# Fitting a minibinder to ribosomal protein L24

An arginine sits just short of the target's C-terminus, offering a positive tip for acids to pair with and a long stem for other side chains to lean on. Nearby lie a second arginine and a patch of hydrophobic residues. The target is bacterial 50S ribosomal protein L24, and the binder is a 78-residue helical miniprotein.

Target sequence: MPPQVAKDVVSYCSSCKRDVLHTIVAMKEDRIVRVLCRSCKKEHAFRHTPEKKSAVRKSPAATTKERKRGEATAEDWRAEMYNSKHLSGKPYALDGLFEAGDKVVHRTFGTGIVKELISSDKMSVLFETGTKVLVRGISRK

Starting binder: PEKYRIKEVIRVFKNYKKTGNEYLLRIQAREVSKLFKGMSKEEAYDIIDDAFVLFMADNDMSTKMARKALYAFYRVIQ

In silico complex, binder last:
Amino acid sequence: MPPQVAKDVVSYCSSCKRDVLHTIVAMKEDRIVRVLCRSCKKEHAFRHTPEKKSAVRKSPAATTKERKRGEATAEDWRAEMYNSKHLSGKPYALDGLFEAGDKVVHRTFGTGIVKELISSDKMSVLFETGTKVLVRGISRK
Amino acid sequence: PEKYRIKEVIRVFKNYKKTGNEYLLRIQAREVSKLFKGMSKEEAYDIIDDAFVLFMADNDMSTKMARKALYAFYRVIQ
């Protein structure tokens, strides 16, 4: 189901300094406006955690760049999984038809979200362990 | 044992990526296919498909070469 008041959503919480579970408390024109943090119980504006969050990019600790990238990817994945928890997911198949935004279940990589169709036979899928390029649309003949 | 079969199929794919040698591909695919003896065709195909997807996720190979390698395995599974 799409987001609605009283439903849960993952949002950035400045008090917790991470993405955590919130309850939607206000919407405007189908946009989430305010959320209640279920961890710290504070109500605040809904916040996305885009790739360009200053906490990640303003922290020039050279020795931790790759670890921070990995943690940001897993956080993005958890947010996608939470926001798509109402979807059961489409089992990955080599000859499957996929679109950006599809939830995909893979035996080995787990559950992911299609981020981009790279070509007619490749797509980018975000999994917990990171983004992977998967083949698609290859049939047996 | 399934992990071993997958690892062996991936080894054949890696060799083909490195060499482009279709004769070696056919020989190695037939050799590795023995690990699928007694298995249903559907089970064998599923394992081969899994190995192919895992390989392509970590390795850059043209789809044309990749199809040749994949079909070399399909041909030896009955």

Every structure and binding effect described here is a computational prediction, with no measurement behind it.

The binder's third helix runs across the site, meeting the target's arginines, Arg140 and Arg107, and the patch around Leu94, Val135 and Ile138. Its fourth helix lies alongside. Each step alters the working design, meaning the best one so far.

## 1. Y45L

If the starting binder acquires Y45L, which way does predicted binding move? Upward, and this becomes the working design.

Leucine rests against the target's Arg140, as tyrosine did. Elsewhere, the binder's Tyr71 picks up the target's Lys141, while its Glu2 loses a salt bridge to Arg107. These shifts don't clearly explain the gain.

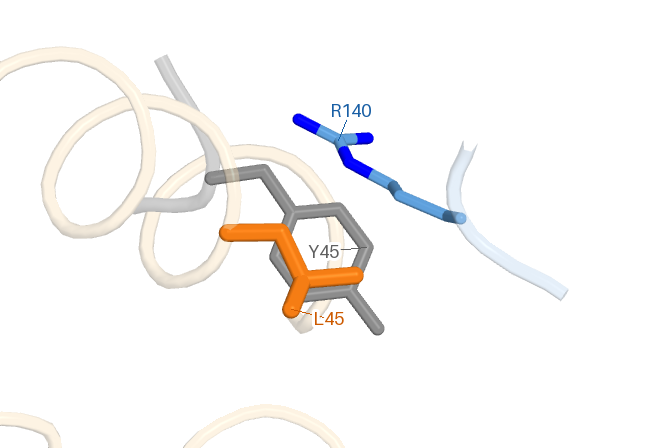
Y45L beside Arg140, with the old side chain in gray, the new one in orange and target residues in blue. Dashes in these pictures mark polar contacts in a single prediction; the description keeps to bonds found in a majority of the models.

## 2. Y71F and Y74V

Is the variant with Y71F and Y74V a stronger or weaker binder? Much weaker, by prediction, so both tyrosines stay.

The variant has no reliable placement on the target. Phenylalanine lacks the hydroxyl that presumably makes Tyr71's hydrogen bond to the backbone of the target's Ser139, and valine has less reach than Tyr74, which lay against Arg140. Either loss could matter.

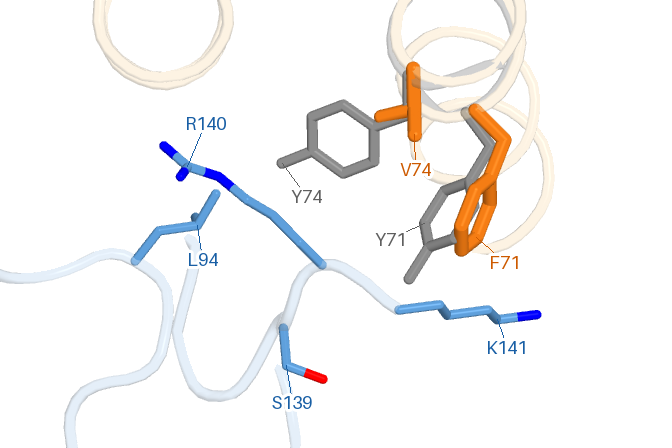
Y71F and Y74V, laid onto the earlier pose near the target's Leu94, Ser139, Arg140 and Lys141.

## 3. L54Q and D60E

Are L54Q and D60E neutral together? No, they are predicted to be detrimental and are dropped.

How this variant docks is uncertain. The binder's Leu54 covered the target's Thr108 and Phe109, while Asp60, in a loop, only grazed Lys122. Polar glutamine may suit that greasy contact poorly, though the paired changes can't be separated.

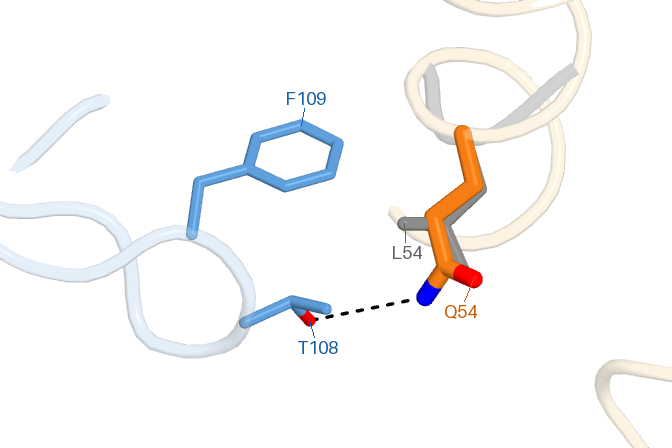
L54Q next to the target's Thr108 and Phe109.

## 4. L54I and T63V

Would you expect L54I with T63V to help the binder engage? Yes, the pair should help, and both join the working design.

Ile54 keeps the target's Thr108 but loses Phe109. On the fourth helix, Val63 gives up threonine's hydrogen bond to the target's Asp121 and nestles against Asp121, Lys122 and Ile138. That broader nonpolar fit is a plausible source of the gain.

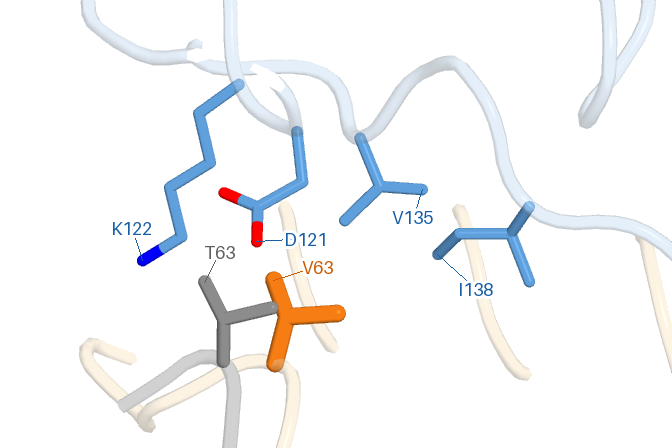
T63V among the target's Asp121, Lys122, Val135 and Ile138.

## 5. E2L and I54S

What do E2L and I54S do to affinity? Predicted affinity falls, and neither is kept.

Leu2 cannot form the salt bridge that Glu2 now makes with the target's Arg107, and little Ser54 falls short of Thr108. A hydrogen bond from the binder's Met61 backbone to the target's Lys122 also disappears. As in step 3, a polar residue at 54 accompanies a decline.

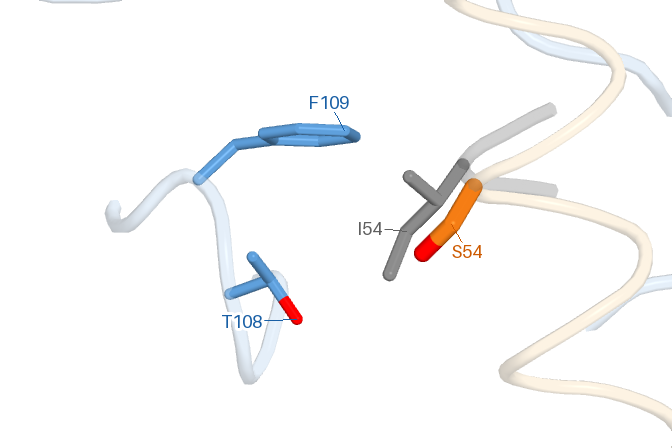
I54S with the target's Thr108 and Phe109.

## 6. R26K, V53E and A57T

Do R26K, V53E and A57T make the binder stick better? No, modelled binding gets far worse, and the working design stands.

Binder position 26 makes no lasting target contact either way. Glu53 touches the target's Tyr92, as valine did, and also Leu94, probably an awkward neighbor for a charge. Thr57 loses alanine's contact with Phe109, and the binder's Met61 again loses its hydrogen bond.

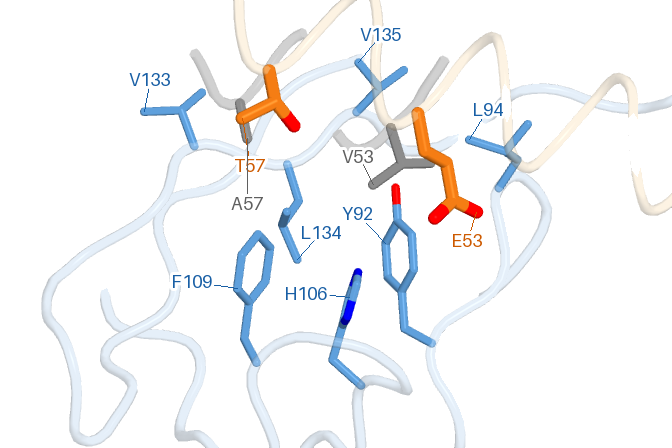
V53E and A57T near the target's Tyr92, Leu94, His106 and Phe109.

## 7. E2Y and A57G

Suppose the working design takes on E2Y and A57G: where does predicted binding go? Sharply down, so both are discarded.

No dependable pose emerges. Tyrosine removes the charge that paired with the target's Arg107. Glycine removes the methyl group that met Phe109 and tends to loosen helices, which could unsettle the binder's main contact surface.

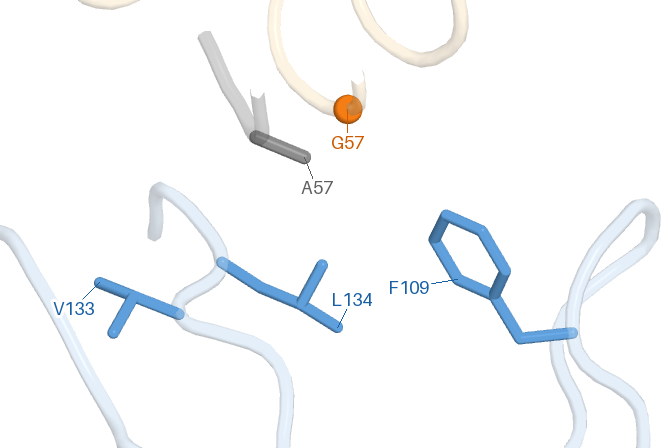
A57G facing the target's Phe109, Val133 and Leu134.

## 8. F52Y and V63K

Do F52Y and V63K give a stronger or weaker binder? A far weaker one in the prediction, and it is set aside.

Its position on the target is unresolved. The binder's Phe52 sat against Leu94, Val135 and Ile138, so the added hydroxyl would meet greasy surroundings. Lys63 would bring a positive charge near the target's Lys122. Both are plausible liabilities.

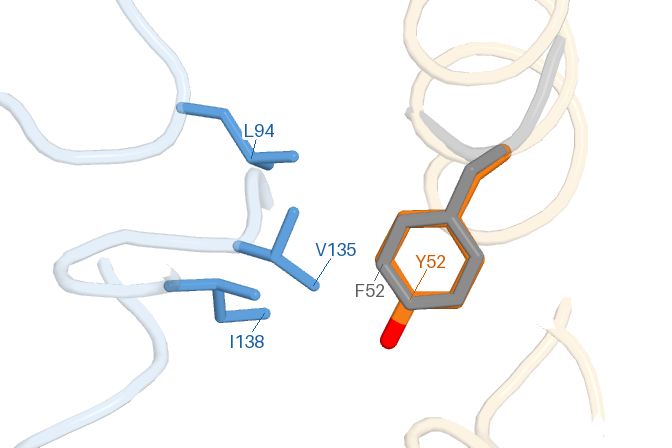
F52Y, laid onto the earlier pose by the target's Leu94, Val135 and Ile138.

## 9. E2W and D50E

Is combining E2W with D50E neutral? No, computed binding suffers, and the pair is left behind.

The binder's Glu2 and Asp50 both formed salt bridges with the target's Arg107. Now Trp2 simply leans on it, and Glu50 hydrogen-bonds to Thr108 instead. Leaving the arginine without an acidic partner may be the cost here.

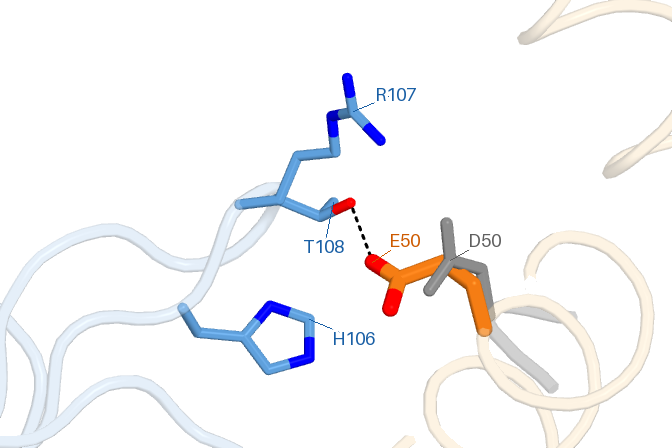
D50E beside the target's His106, Arg107 and Thr108.

## 10. R67K

Should R67K help the binder engage? Yes, it is expected to, and it enters the working design.

On the fourth helix, Arg67 brushed the target's Ile138 and Ser139. Lysine keeps the charge with a smaller tip and skims only Ile138. Such faint contacts leave the improvement unexplained.

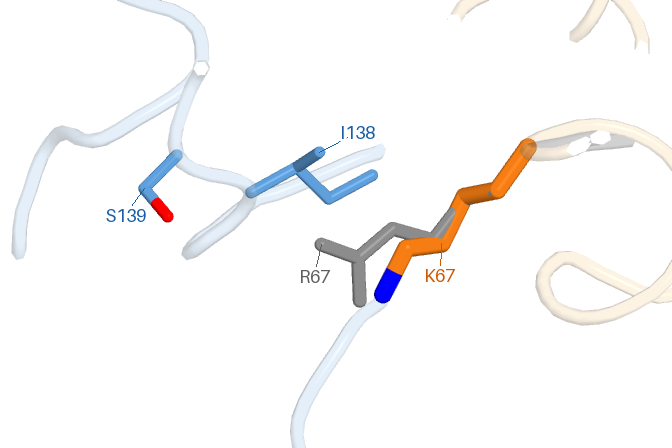
R67K near the target's Ile138 and Ser139.

## 11. L45I and D46T

How do L45I and D46T affect affinity? It is predicted to decrease, so neither carries forward.

Ile45 hardly reaches the target's Arg140, and Thr46 trades aspartate's salt bridge there for a glancing touch on Arg107. The binder's Glu42 also loses its bridge to Arg140, and Phe52 slips off Ile138. The grip around Arg140 seems to loosen as a whole.

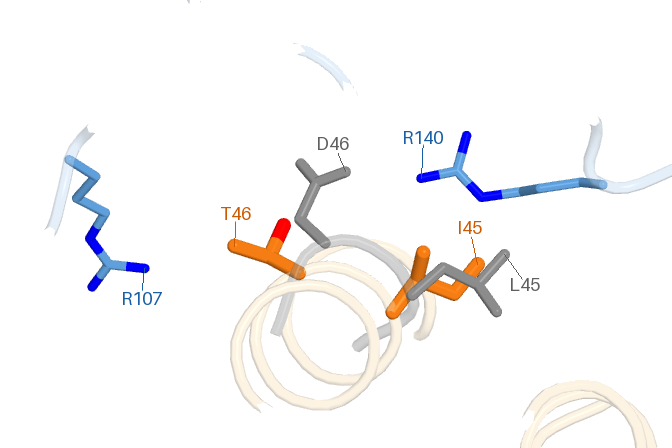
L45I and D46T with the target's Arg107 and Arg140.

## 12. D50E and V53S

Does the binder stick better with D50E and V53S? Yes, predicted binding improves, and the working design adopts both.

This time Glu50 keeps the salt bridge to the target's Arg107, lies along it, and hydrogen-bonds to Thr108's side chain and backbone. Ser53 stays against Tyr92 and adds a hydrogen bond to His106. Given step 9, the value of Glu50 appears to depend on its company.

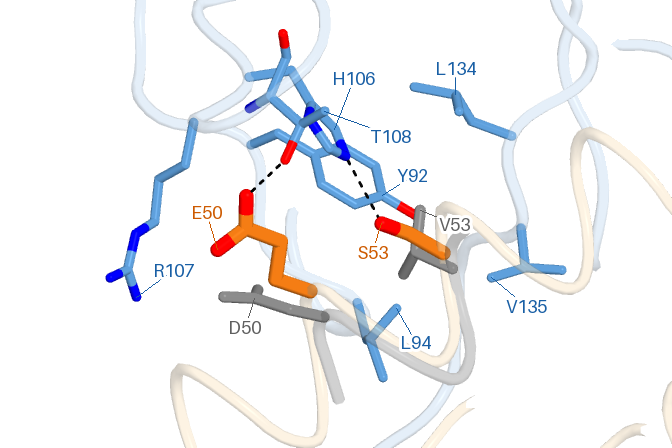
V53S and D50E with target residues including Tyr92, His106, Arg107 and Thr108.

## 13. L45Y

If L45Y restores the original tyrosine, which way does predicted binding move? Probably nowhere, so leucine stays.

Both side chains rest on the target's Arg140, and the variant regains the bond from the binder's Met61 backbone to Lys122. Leucine's advantage in step 1 apparently depends on the rest of the design.

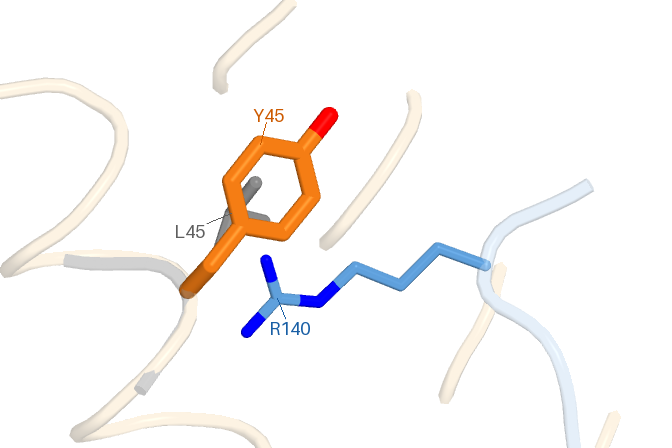
L45Y against the target's Arg140.

## 14. E42F, F52I and Y71V

With E42F, F52I and Y71V, is the binder stronger or weaker? It is predicted to be much weaker, and all three are rejected.

Phe42 cannot replace glutamate's salt bridge to the target's Arg140. Ile52 holds Leu94 but misses Val135 and Ile138, and Val71 loses the hydrogen bond to Ser139. The binder's Val63 also leaves Lys122. A new contact between its Leu70 and the target's Leu94 seems poor compensation.

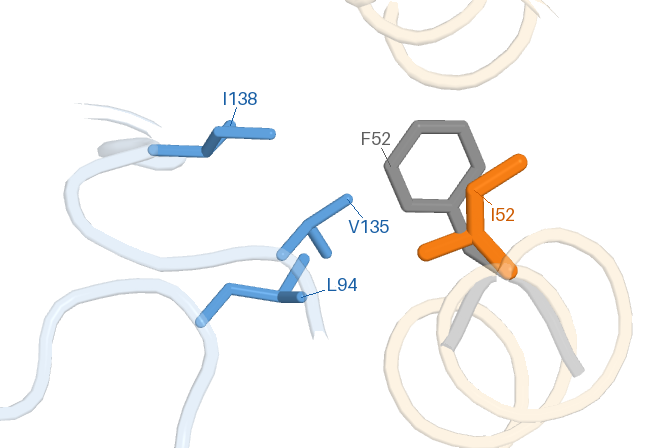
F52I with the target's Leu94, Val135 and Ile138.

## 15. D49Y, M56L and V63R

Is the trio D49Y, M56L and V63R neutral? No, it is computed to be highly detrimental and goes no further.

The variant cannot be placed with any certainty. The binder's Asp49 bridged to Arg140 and touched Leu94, while Met56 lay on Val135. Arg63, like the lysine in step 8, would put a long cation by the target's Lys122. Blame can't be pinned on any single change.

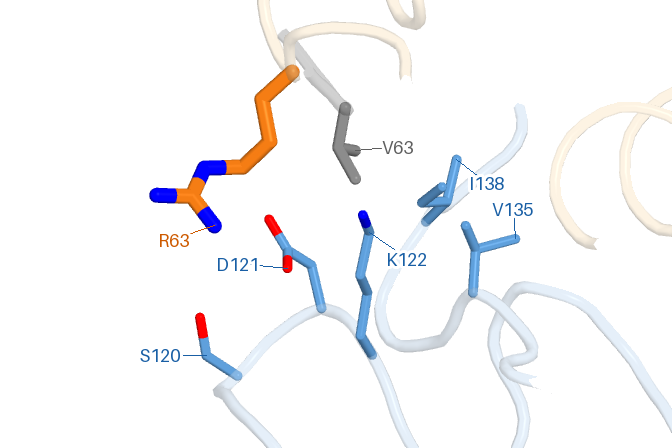
V63R, laid onto the earlier pose near the target's Asp121, Lys122 and Ile138.

## 16. F52Y

Would you expect F52Y alone to help engagement? No, it should hinder it severely, so phenylalanine remains.

Tyr52 still touches the target's Leu94, Val135 and Ile138, but the binder's Val63 loses Ile138. A single hydroxyl makes the difference, probably because it is costly to bury here and crowds the fit. This change could by itself account for step 8.

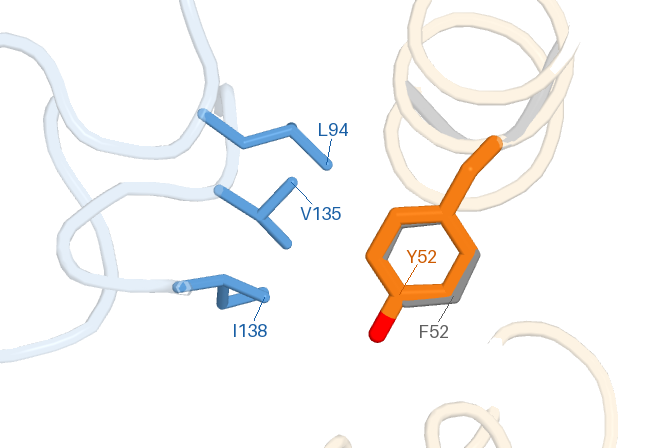
F52Y amid the target's Leu94, Val135 and Ile138.

## 17. P1S, E2K and I10R

What is the effect of P1S, E2K and I10R on affinity? Predicted affinity rises, and all three are kept.

Binder positions 1 and 10 make no sustained target contact before or after. Lys2 replaces a salt bridge with a like charge near the target's Arg107, and Glu50 loses its bridge too, while Met61's backbone regains its bond to Lys122. The contacts don't account for the improvement, which cautions against reading too much into the Arg107 bridges.

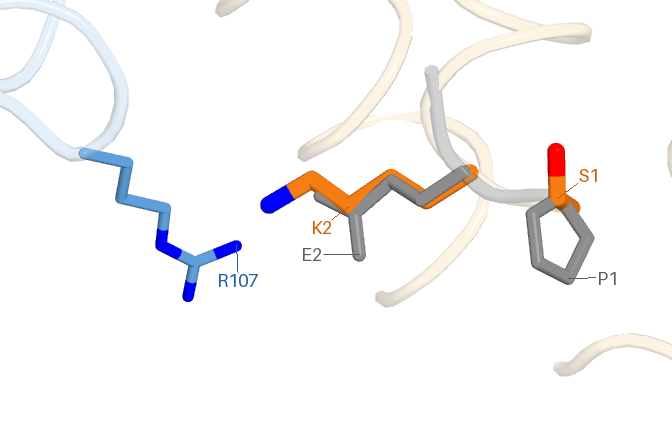
E2K and P1S near the target's Arg107.

## What this target wants

The design from step 17 is the best overall, with a confidently modelled interface and far better predicted binding than the start.

Final binder: SKKYRIKEVRRVFKNYKKTGNEYLLRIQAREVSKLFKGMSKEEALDIIDEAFSIFMADNDMSVKMAKKALYAFYRVIQ

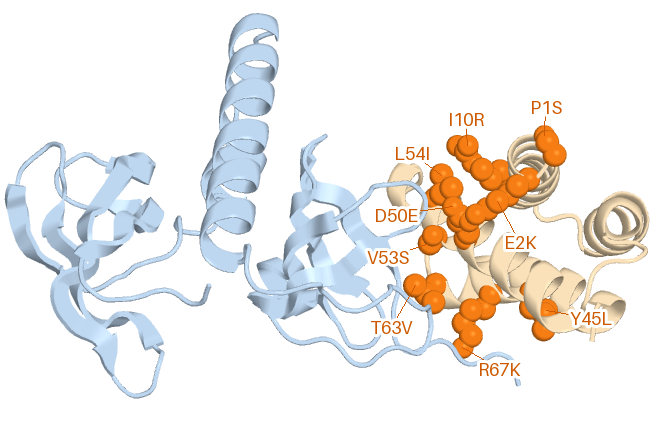
The final complex, with the target in pale blue, the binder in pale orange and side chains that differ from the start as orange spheres.

The predictions favor a nonpolar center: binder Phe52 on the target's Leu94, Val135 and Ile138, flanked by Met56 and Val63, with Ile54 and Ala57 by Phe109. Around the target's Arg140, they favor acids at binder positions 42, 46 and 49, leucine or tyrosine at 45, and tyrosine at 74. Hydrogen bonds line the edges, from the binder's Glu50 to Thr108, Ser53 to His106, and Tyr71 to the Ser139 backbone. Salt bridges to Arg107 appear negotiable.

The clearest thing to avoid is tyrosine at binder position 52. On evidence from combined changes only, the predictions also disfavor polar residues at 54, glutamate at 53, glycine or threonine at 57, long positive side chains at 63, and stripping away the acids and tyrosines around the target's Arg140.